# Editing a nanobody against a GyrI-like protein

The target is a GyrI-like small molecule binding domain-containing protein from a Methanophagales archaeon.

Target sequence: MKLAESGEVKVKTTKPQEVAFAVHKGSYQKLGEVFGKLVQWMEENRYAIVGPSVTVCYNDPHTTPEEELVSECQFPVRKRR

Starting nanobody, numbered sequentially rather than by an antibody scheme: QVQLQESGGGLVQAGGSLRLSCAASGSIREILYSGWYRQAPGKEREQVAGITNDDTTYYADSVKGRFTISRDNDTVYLQMNSLKPEDTAVYYCAAIVLPAERRYDVGDYWGQGTQVTVSS

Predicted structure:
């Protein structure tokens, strides 16, 4: 795989990718539990993790009360046979 | 600032064992999730094992029964047994971290990688 040079900004198109995900409302300190439940669900439903996790932050933690934070934890997955 | 440093890679004969370590340093409040990824030449990077801050573990099918992920404080380990030539790759640790100095900013951090080479 050819990596871009440090500091270089480029455009690329990625393939569609299935993700297992969970939305969380509340403190980021609880995200470990969210990831744990997500991983447990994937094991039970025979999904393989095929790439890095992603955390999507839907609102700004500097201006949003902790209890109103909304985030989404994702793992890219493929169904095991 | 959070940094991850892998160690423990090297050359080993097929059937052998290696133990990888990933030490996290910097301003860390909590490591929420840690994973070990690998990338062989010409292949996509794949996660081989993961562990949460409540010790739930995950393994790729290709390594189940042979690899064990564990953690102790801010260090994550990957015990690799019964190694095969197809396990040859650069192994990276990655972590989802809640830094102490910016308690509301979740970050995804990666190490620089450690080479594992399994000879037949």
């Amino acid at each position: 795989m050819k990596l871009a040079e440090s500091g270089e900004v480029k455009v690329k198109t990625t393939k569609p990718q299935e993700v297992a995900f969970a939305v969380h409302k509340g403190s980021y300190q609880k995200l470990g539990e969210v990831f744990g439940k997500l991983v447990q669900w994937m094991e039970e439903n025979r999904y393989a993790i095929v790439g890095p996790s992603v955390t999507v932050c839907y609102n700004d933690p500097h201006t949003t009360p902790e209890e109103e934070l909304v985030s989404e934890c994702q793992f890219p997955v493929r169904k095991r046979r | 600032q959070v940094q991850l440093q892998e160690s423990g890679g090297g050359l080993v004969q097929a059937g052998g064992s290696l133990r990888l370590s990933c030490a996290a340093s910097g301003s860390i409040r909590e490591i929420l999730y840690s994973g070990w990824y690998r990338q062989a030449p010409g292949k996509e990077r794949e996660q081989v094992a993961g562990i949460t801050n409540d010790d739930t573990t995950y393994y790729a099918d290709s390594v189940k029964g042979r690899f064990t992920i564990s953690r102790d404080n801010d260090t994550v380990y990957l015990q690799m047994n019964s190694l095969k030539p197809e396990d040859t790759a650069v192994y990276y640790c990655a972590a989802i971290v809640l830094p102490a100095e910016r308690r509301y900013d979740v970050g995804d951090y990666w190490g620089q990688g450690t080479q594992v080479t399994v000879s037949s």

Every structure and binding outcome here is a computed prediction, not a measurement.

## The CDR loops along the target's helix and strands

The first candidate, Y33W/Y58L/R102L, scores far below the starting design, which serves as the reference. In the reference, the binder's Y33 (CDR1) rests on the target's F35 and its Y58 (CDR2) on V39, both on one helix, while R102 (CDR3) only grazes the target's loop residue H62. The candidate cannot be placed reliably on the target. Enlarging one aromatic side chain and removing another may spoil the fit to the helix, but the effects of the edits cannot be separated.

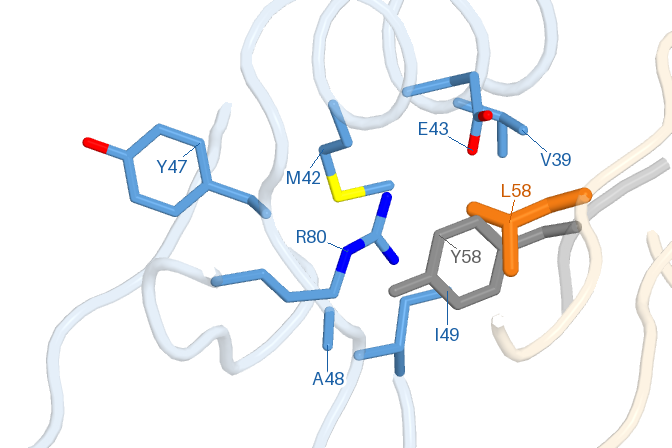
Y58L near the target's V39, E43 and I49, with the old side chain gray, the new one orange and target residues blue, as in all close-ups. Here and below, any dashes link polar atoms that lie close in one sampled model; the text follows the consensus of the predictions, so the two can differ.

T52N, in CDR2, is predicted to bind worse. The threonine lightly touches the target's G32 and G36, and with asparagine the pose becomes uncertain. Glycines leave the helix backbone exposed, and a short, branched side chain may suit that surface better than a longer amide.

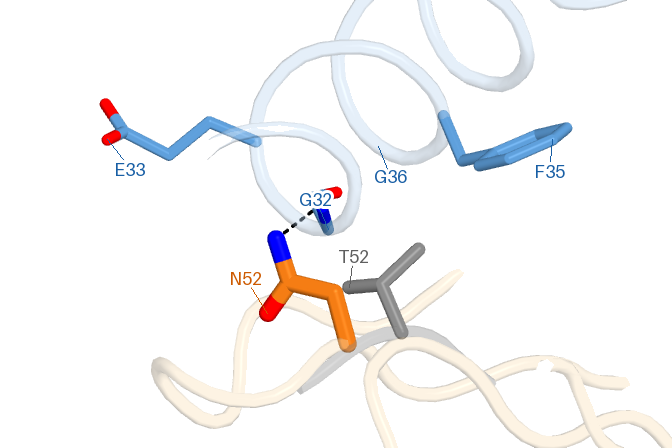
T52N beside the target's G32, F35 and G36.

E30Q/L98T/R103N scores level with the reference and is not kept. In CDR1, Q30 brushes the target's Q29 just as the glutamate does. In CDR3, shortening L98 to threonine gives up its contact with Q29, while N103 reaches the target's H62, where the arginine has no lasting partner. The binder's Y33 and V106 also pick up V39 and T55, respectively, so gains may offset the loss.

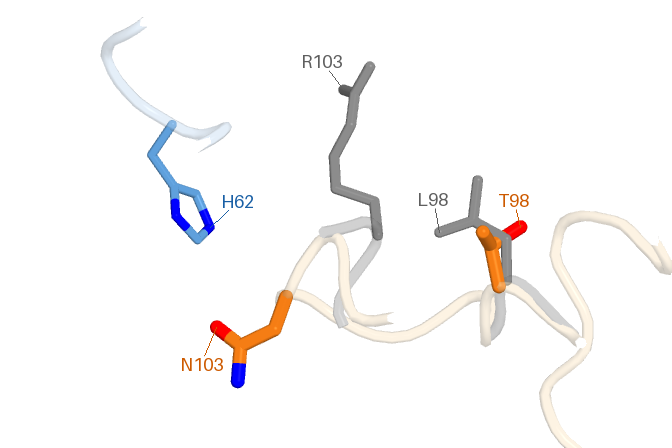
R103N and L98T with the target's H62, the old binder laid onto the new pose.

D108S, in CDR3, is predicted to be harmless but no improvement, so the reference stays. Aspartate and serine both make only glancing contact with the target's S53, which suggests the charge is dispensable. New contacts from the binder's Y33 to V39 and from its I96 to S53 bring no clear benefit.

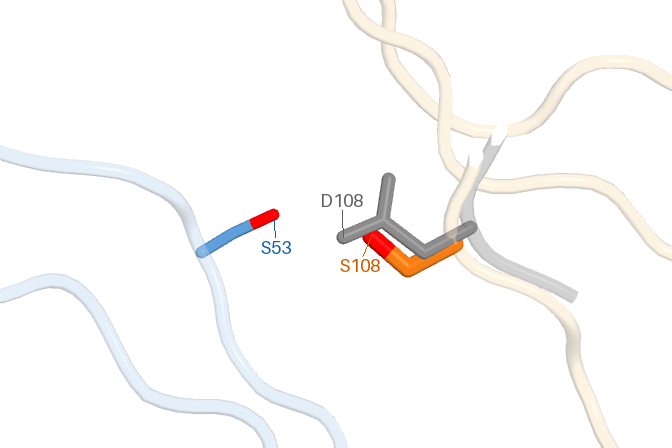
D108S next to the target's S53.

L32I/Y58S/L98Y ranks lower. In CDR1, I32 settles against the target's L31, G32 and F35, where the leucine only skims the helix. Y98 keeps the contact with the target's Q29 and adds Y28. S58, however, hardly reaches the target's V39 and I49. Losing the tyrosine ring over this hydrophobic surface may cost more than the other contacts return.

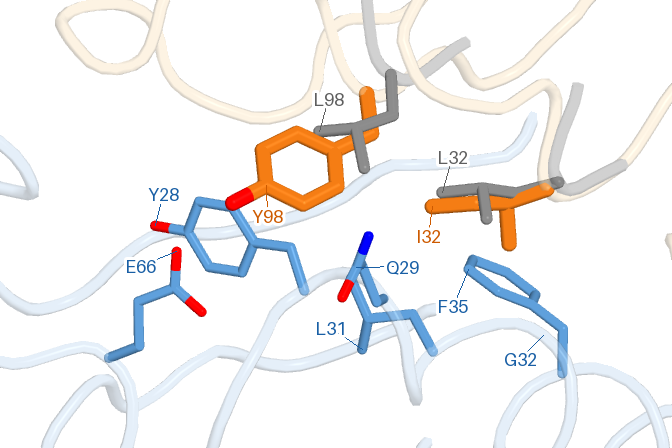
L32I and L98Y near the target's Y28, Q29, L31, G32 and F35.

With L32I alone, predicted affinity is about unchanged, and the edit is not carried forward. The isoleucine sits more firmly on the target's L31, while the binder's V106 trades Y28 for T55. The previous drop therefore probably comes from Y58S, L98Y or the combination of edits.

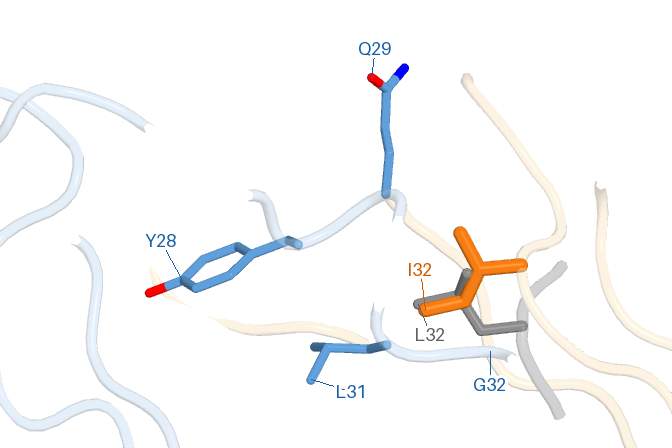
L32I against the target's Y28, Q29, L31 and G32.

## CDR2, CDR3 and the neighboring framework

D54E/R103P/D108S scores above the reference and replaces it. In CDR2, D54 has no stable partner, whereas the longer E54 lies against the target's E33, at the price of bringing like charges together. P103 grazes the target's Y28 and may stiffen CDR3. S108 now hydrogen-bonds to the backbone of the target's S53.

The framework also engages, with Y37 and Q47 hydrogen-bonding to the backbone of the target's G51 and I49, and the binder's Y33 adds V39. Since D108S alone is neutral, the gain seems to need at least one of the other edits.

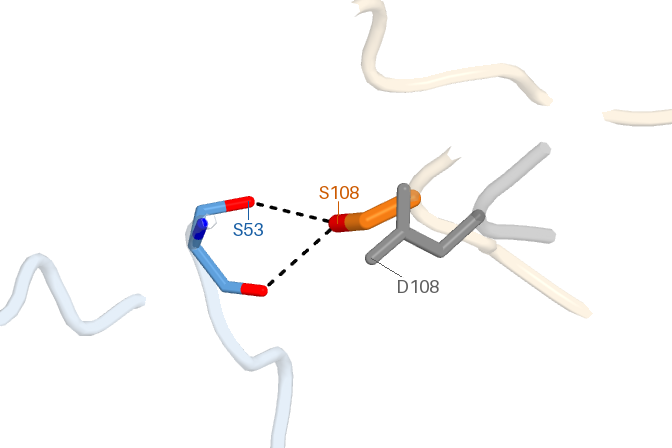
D108S at the target's S53.

Y58R/Y104H is predicted to be harmful. In the new reference, the binder's Y58 covers the target's V39, E43 and I49, while Y104 (CDR3) leans on P61 and H62 and hydrogen-bonds to the latter. R58 holds no persistent contact, and the smaller H104 only brushes the target's Y28 and H62. The binder's T56 also leaves G36. Both tyrosine sites lose contact, so either could account for the drop.

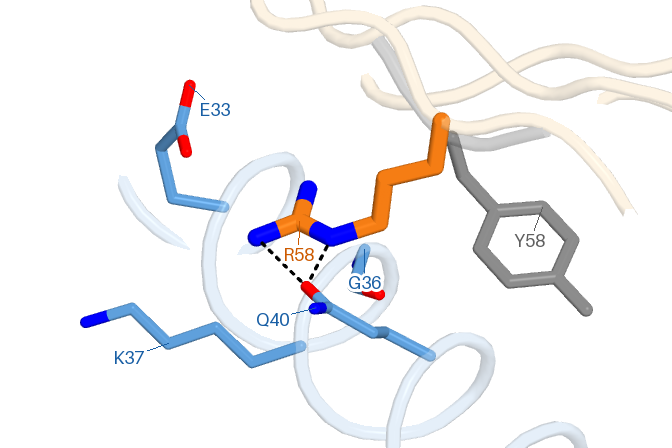
Y58R with the target's E33, G36, K37 and Q40, the old binder laid onto the new pose.

E30D ranks alongside the reference and is set aside. The shorter acid loses a faint contact with the target's Q29. Elsewhere the binder's Y37 meets P52, T52 meets F35, and Y58 hydrogen-bonds to the backbone of I49, while S108 loses its bond to S53. These shifts appear to balance.

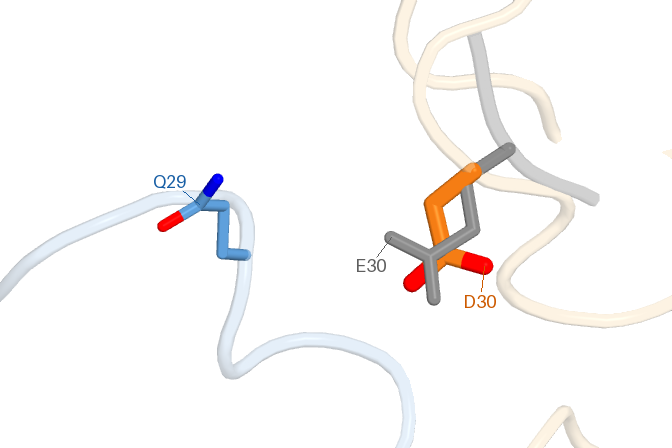
E30D near the target's Q29.

N53G, in CDR2, lowers predicted affinity. The asparagine only just reaches the target's G32, and glycine loses even that. The binder's L32 and T52 gain contacts on the helix, but Y58 leaves V39, Q47 loses its backbone bond to I49, and framework E44 loses a salt bridge to the target's R78. Glycine may loosen the loop, letting a small local change affect distant contacts.

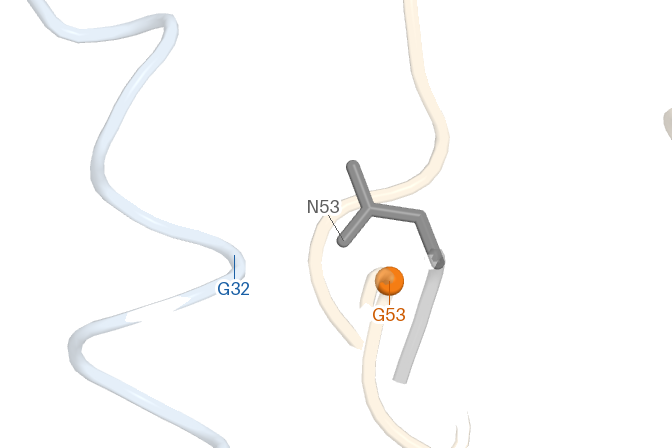
N53G beside the target's G32.

## The surface around the target's E33, F35 and V39

Y33D/E54Q is predicted to bind better and becomes the reference. The binder's Y33 spans the target's F35, V39 and F75. The much smaller D33 keeps only F35 among these, but adds a hydrogen bond to the target's S53. Q54 preserves the contact with the target's E33 without the opposing negative charge.

The binder's Y37, T52 and T56 gain contacts with P52, F35 and V39, respectively, although the backbone bonds from Y37 and Q47 and the E44 salt bridge disappear. Relief of repulsion and the new hydrogen bond are both plausible causes, and neither edit is tested alone.

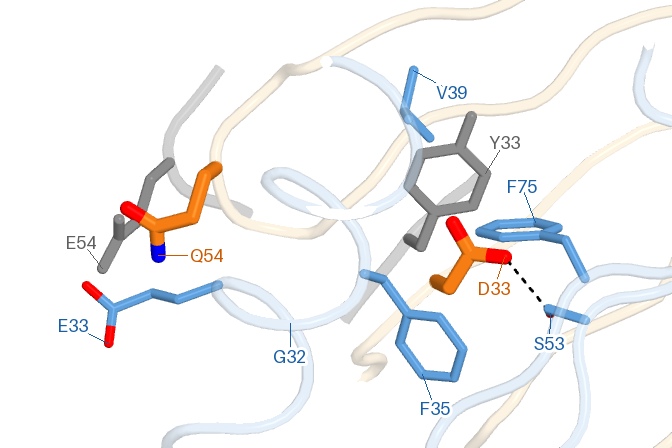
Y33D and E54Q among the target's E33, F35, V39, S53 and F75.

T52N/D55G scores far below the reference. N52 gives up the threonine's contact with the target's F35 and instead lies on G32, hydrogen-bonding to its backbone. Position 55, also in CDR2, has no regular partner before or after. The binder's L32 gains Q29, but R29 loses it, D33 loses its bond to S53, and T56 leaves V39. As T52N also scores lower alone, it is a likely contributor, though the glycine may add to the damage. A new hydrogen bond need not repay a disturbed fit.

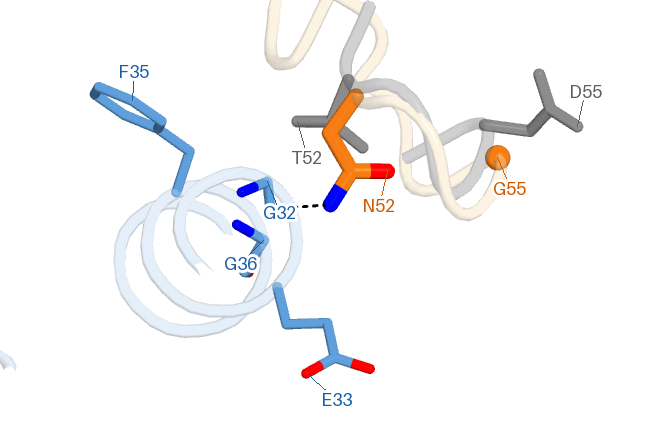
T52N and D55G near the target's G32, E33, F35 and G36.

For Y58F/Y104Q, predicted affinity is much lower. In the reference, the binder's Y58 lies across the target's V39, I49 and F75, and Y104 lightly touches Y28 and P61. The candidate has no dependable binding pose. Phenylalanine removes only a hydroxyl, while glutamine removes a ring that may help shape CDR3, but the contacts do not show which matters.

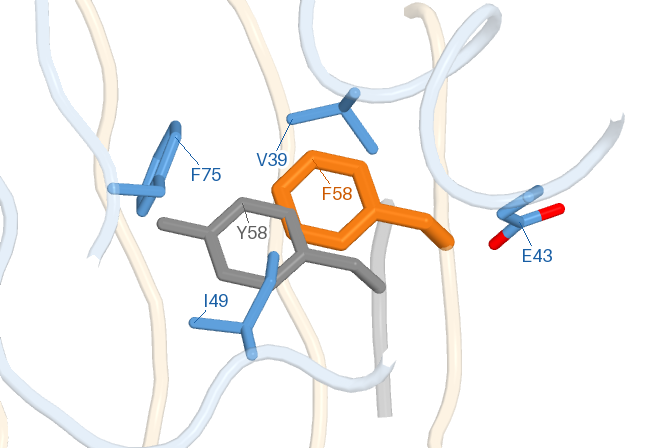
Y58F with the target's V39, E43, I49 and F75.

D33P/T56I/Y58R ranks far lower. P33 still touches the target's F35 but cannot keep the hydrogen bond to S53. In CDR2, I56 retains the target's G36 and loses V39. R58 keeps V39 and I49 and forms a salt bridge with the target's E43, but it loses F75 and comes close to the positive R80. The pose shifts, and the binder's R29 loses its hydrogen bond and packing with Q29. The salt bridge apparently cannot make up for these combined changes.

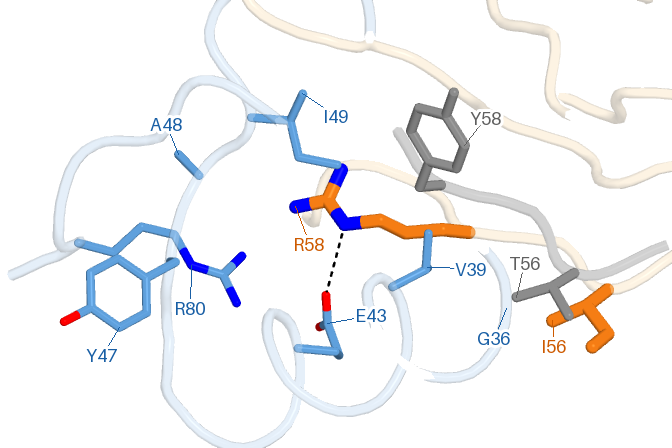
Y58R and T56I near the target's G36, V39, E43, I49 and R80.

## CDR1 and CDR3 near the target's Y28 and Q29

E30D, made on the current reference, is predicted to be helpful and is kept. As before, the glutamate grazes the target's Q29 and the aspartate has no consistent partner, so contacts do not explain the gain. The same edit is neutral before Y33D/E54Q, which suggests that its effect depends on the surrounding sequence.

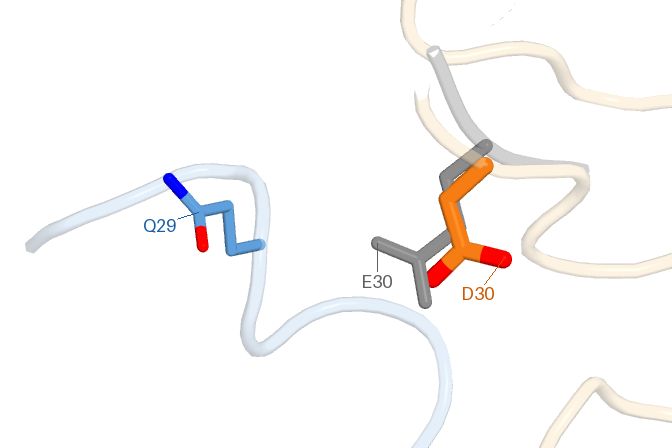
E30D beside the target's Q29.

R29T/L32Y/V106N is predicted to bind far worse. In the reference, the binder's R29 and L32 (CDR1) rest on the target's Q29 and L31, and V106 (CDR3) sits against Y28 and T55. The edits shorten the first side chain, enlarge the second and make the third polar. No trustworthy pose results, so the loss cannot be traced to any one of them.

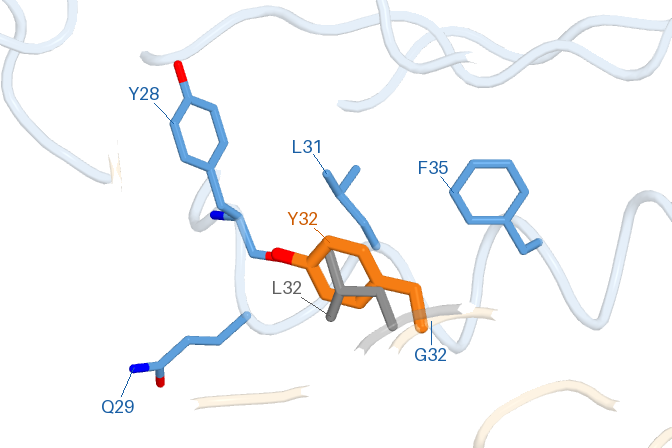
L32Y near the target's Y28, Q29, L31, G32 and F35.

## The complex and the target's preferences

The best design carries E30D/Y33D/D54Q/R103P/D108S. It ranks far above the start, and its interface is predicted with confidence.

Final sequence: QVQLQESGGGLVQAGGSLRLSCAASGSIRDILDSGWYRQAPGKEREQVAGITNQDTTYYADSVKGRFTISRDNDTVYLQMNSLKPEDTAVYYCAAIVLPAERPYDVGSYWGQGTQVTVSS

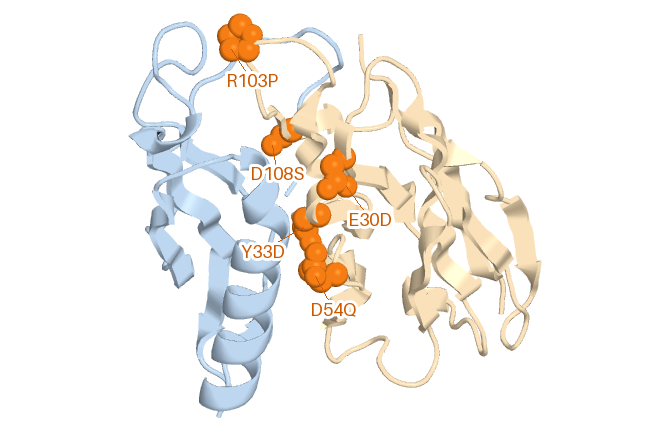
The whole final complex, with the target pale blue, the binder pale orange and side chains that differ from the start as orange spheres.

The predictions favor a binder that covers the target's hydrophobic F35, V39, I49 and F75. Tyrosine at binder position 58 spans the last three, and every candidate replacing it scores lower, though always with other edits present. Compact side chains suit the helix, with the binder's T52 on F35, T56 on G36 and V39, and leucine or isoleucine at 32 on L31. Two polar choices are favored as a pair: aspartate at 33, hydrogen-bonded to the target's S53, and neutral glutamine at 54, beside its E33.

In CDR3, the best model uses nonpolar I96 against the target's F35, S53 and V54, L98 and V106 around Y28, and P103 on H62. The binder's R29 adds contact with Q29. From the framework, Y37 and W110 rest on the target's P52, Q47 lies on I49, and D61 forms a salt bridge with R80.

The predictions argue most directly against asparagine at binder position 52 and glycine at 53. With less certainty, they discourage replacing Y58 or Y104, putting an acid beside the target's E33, or trading established packing for an isolated hydrogen bond or salt bridge.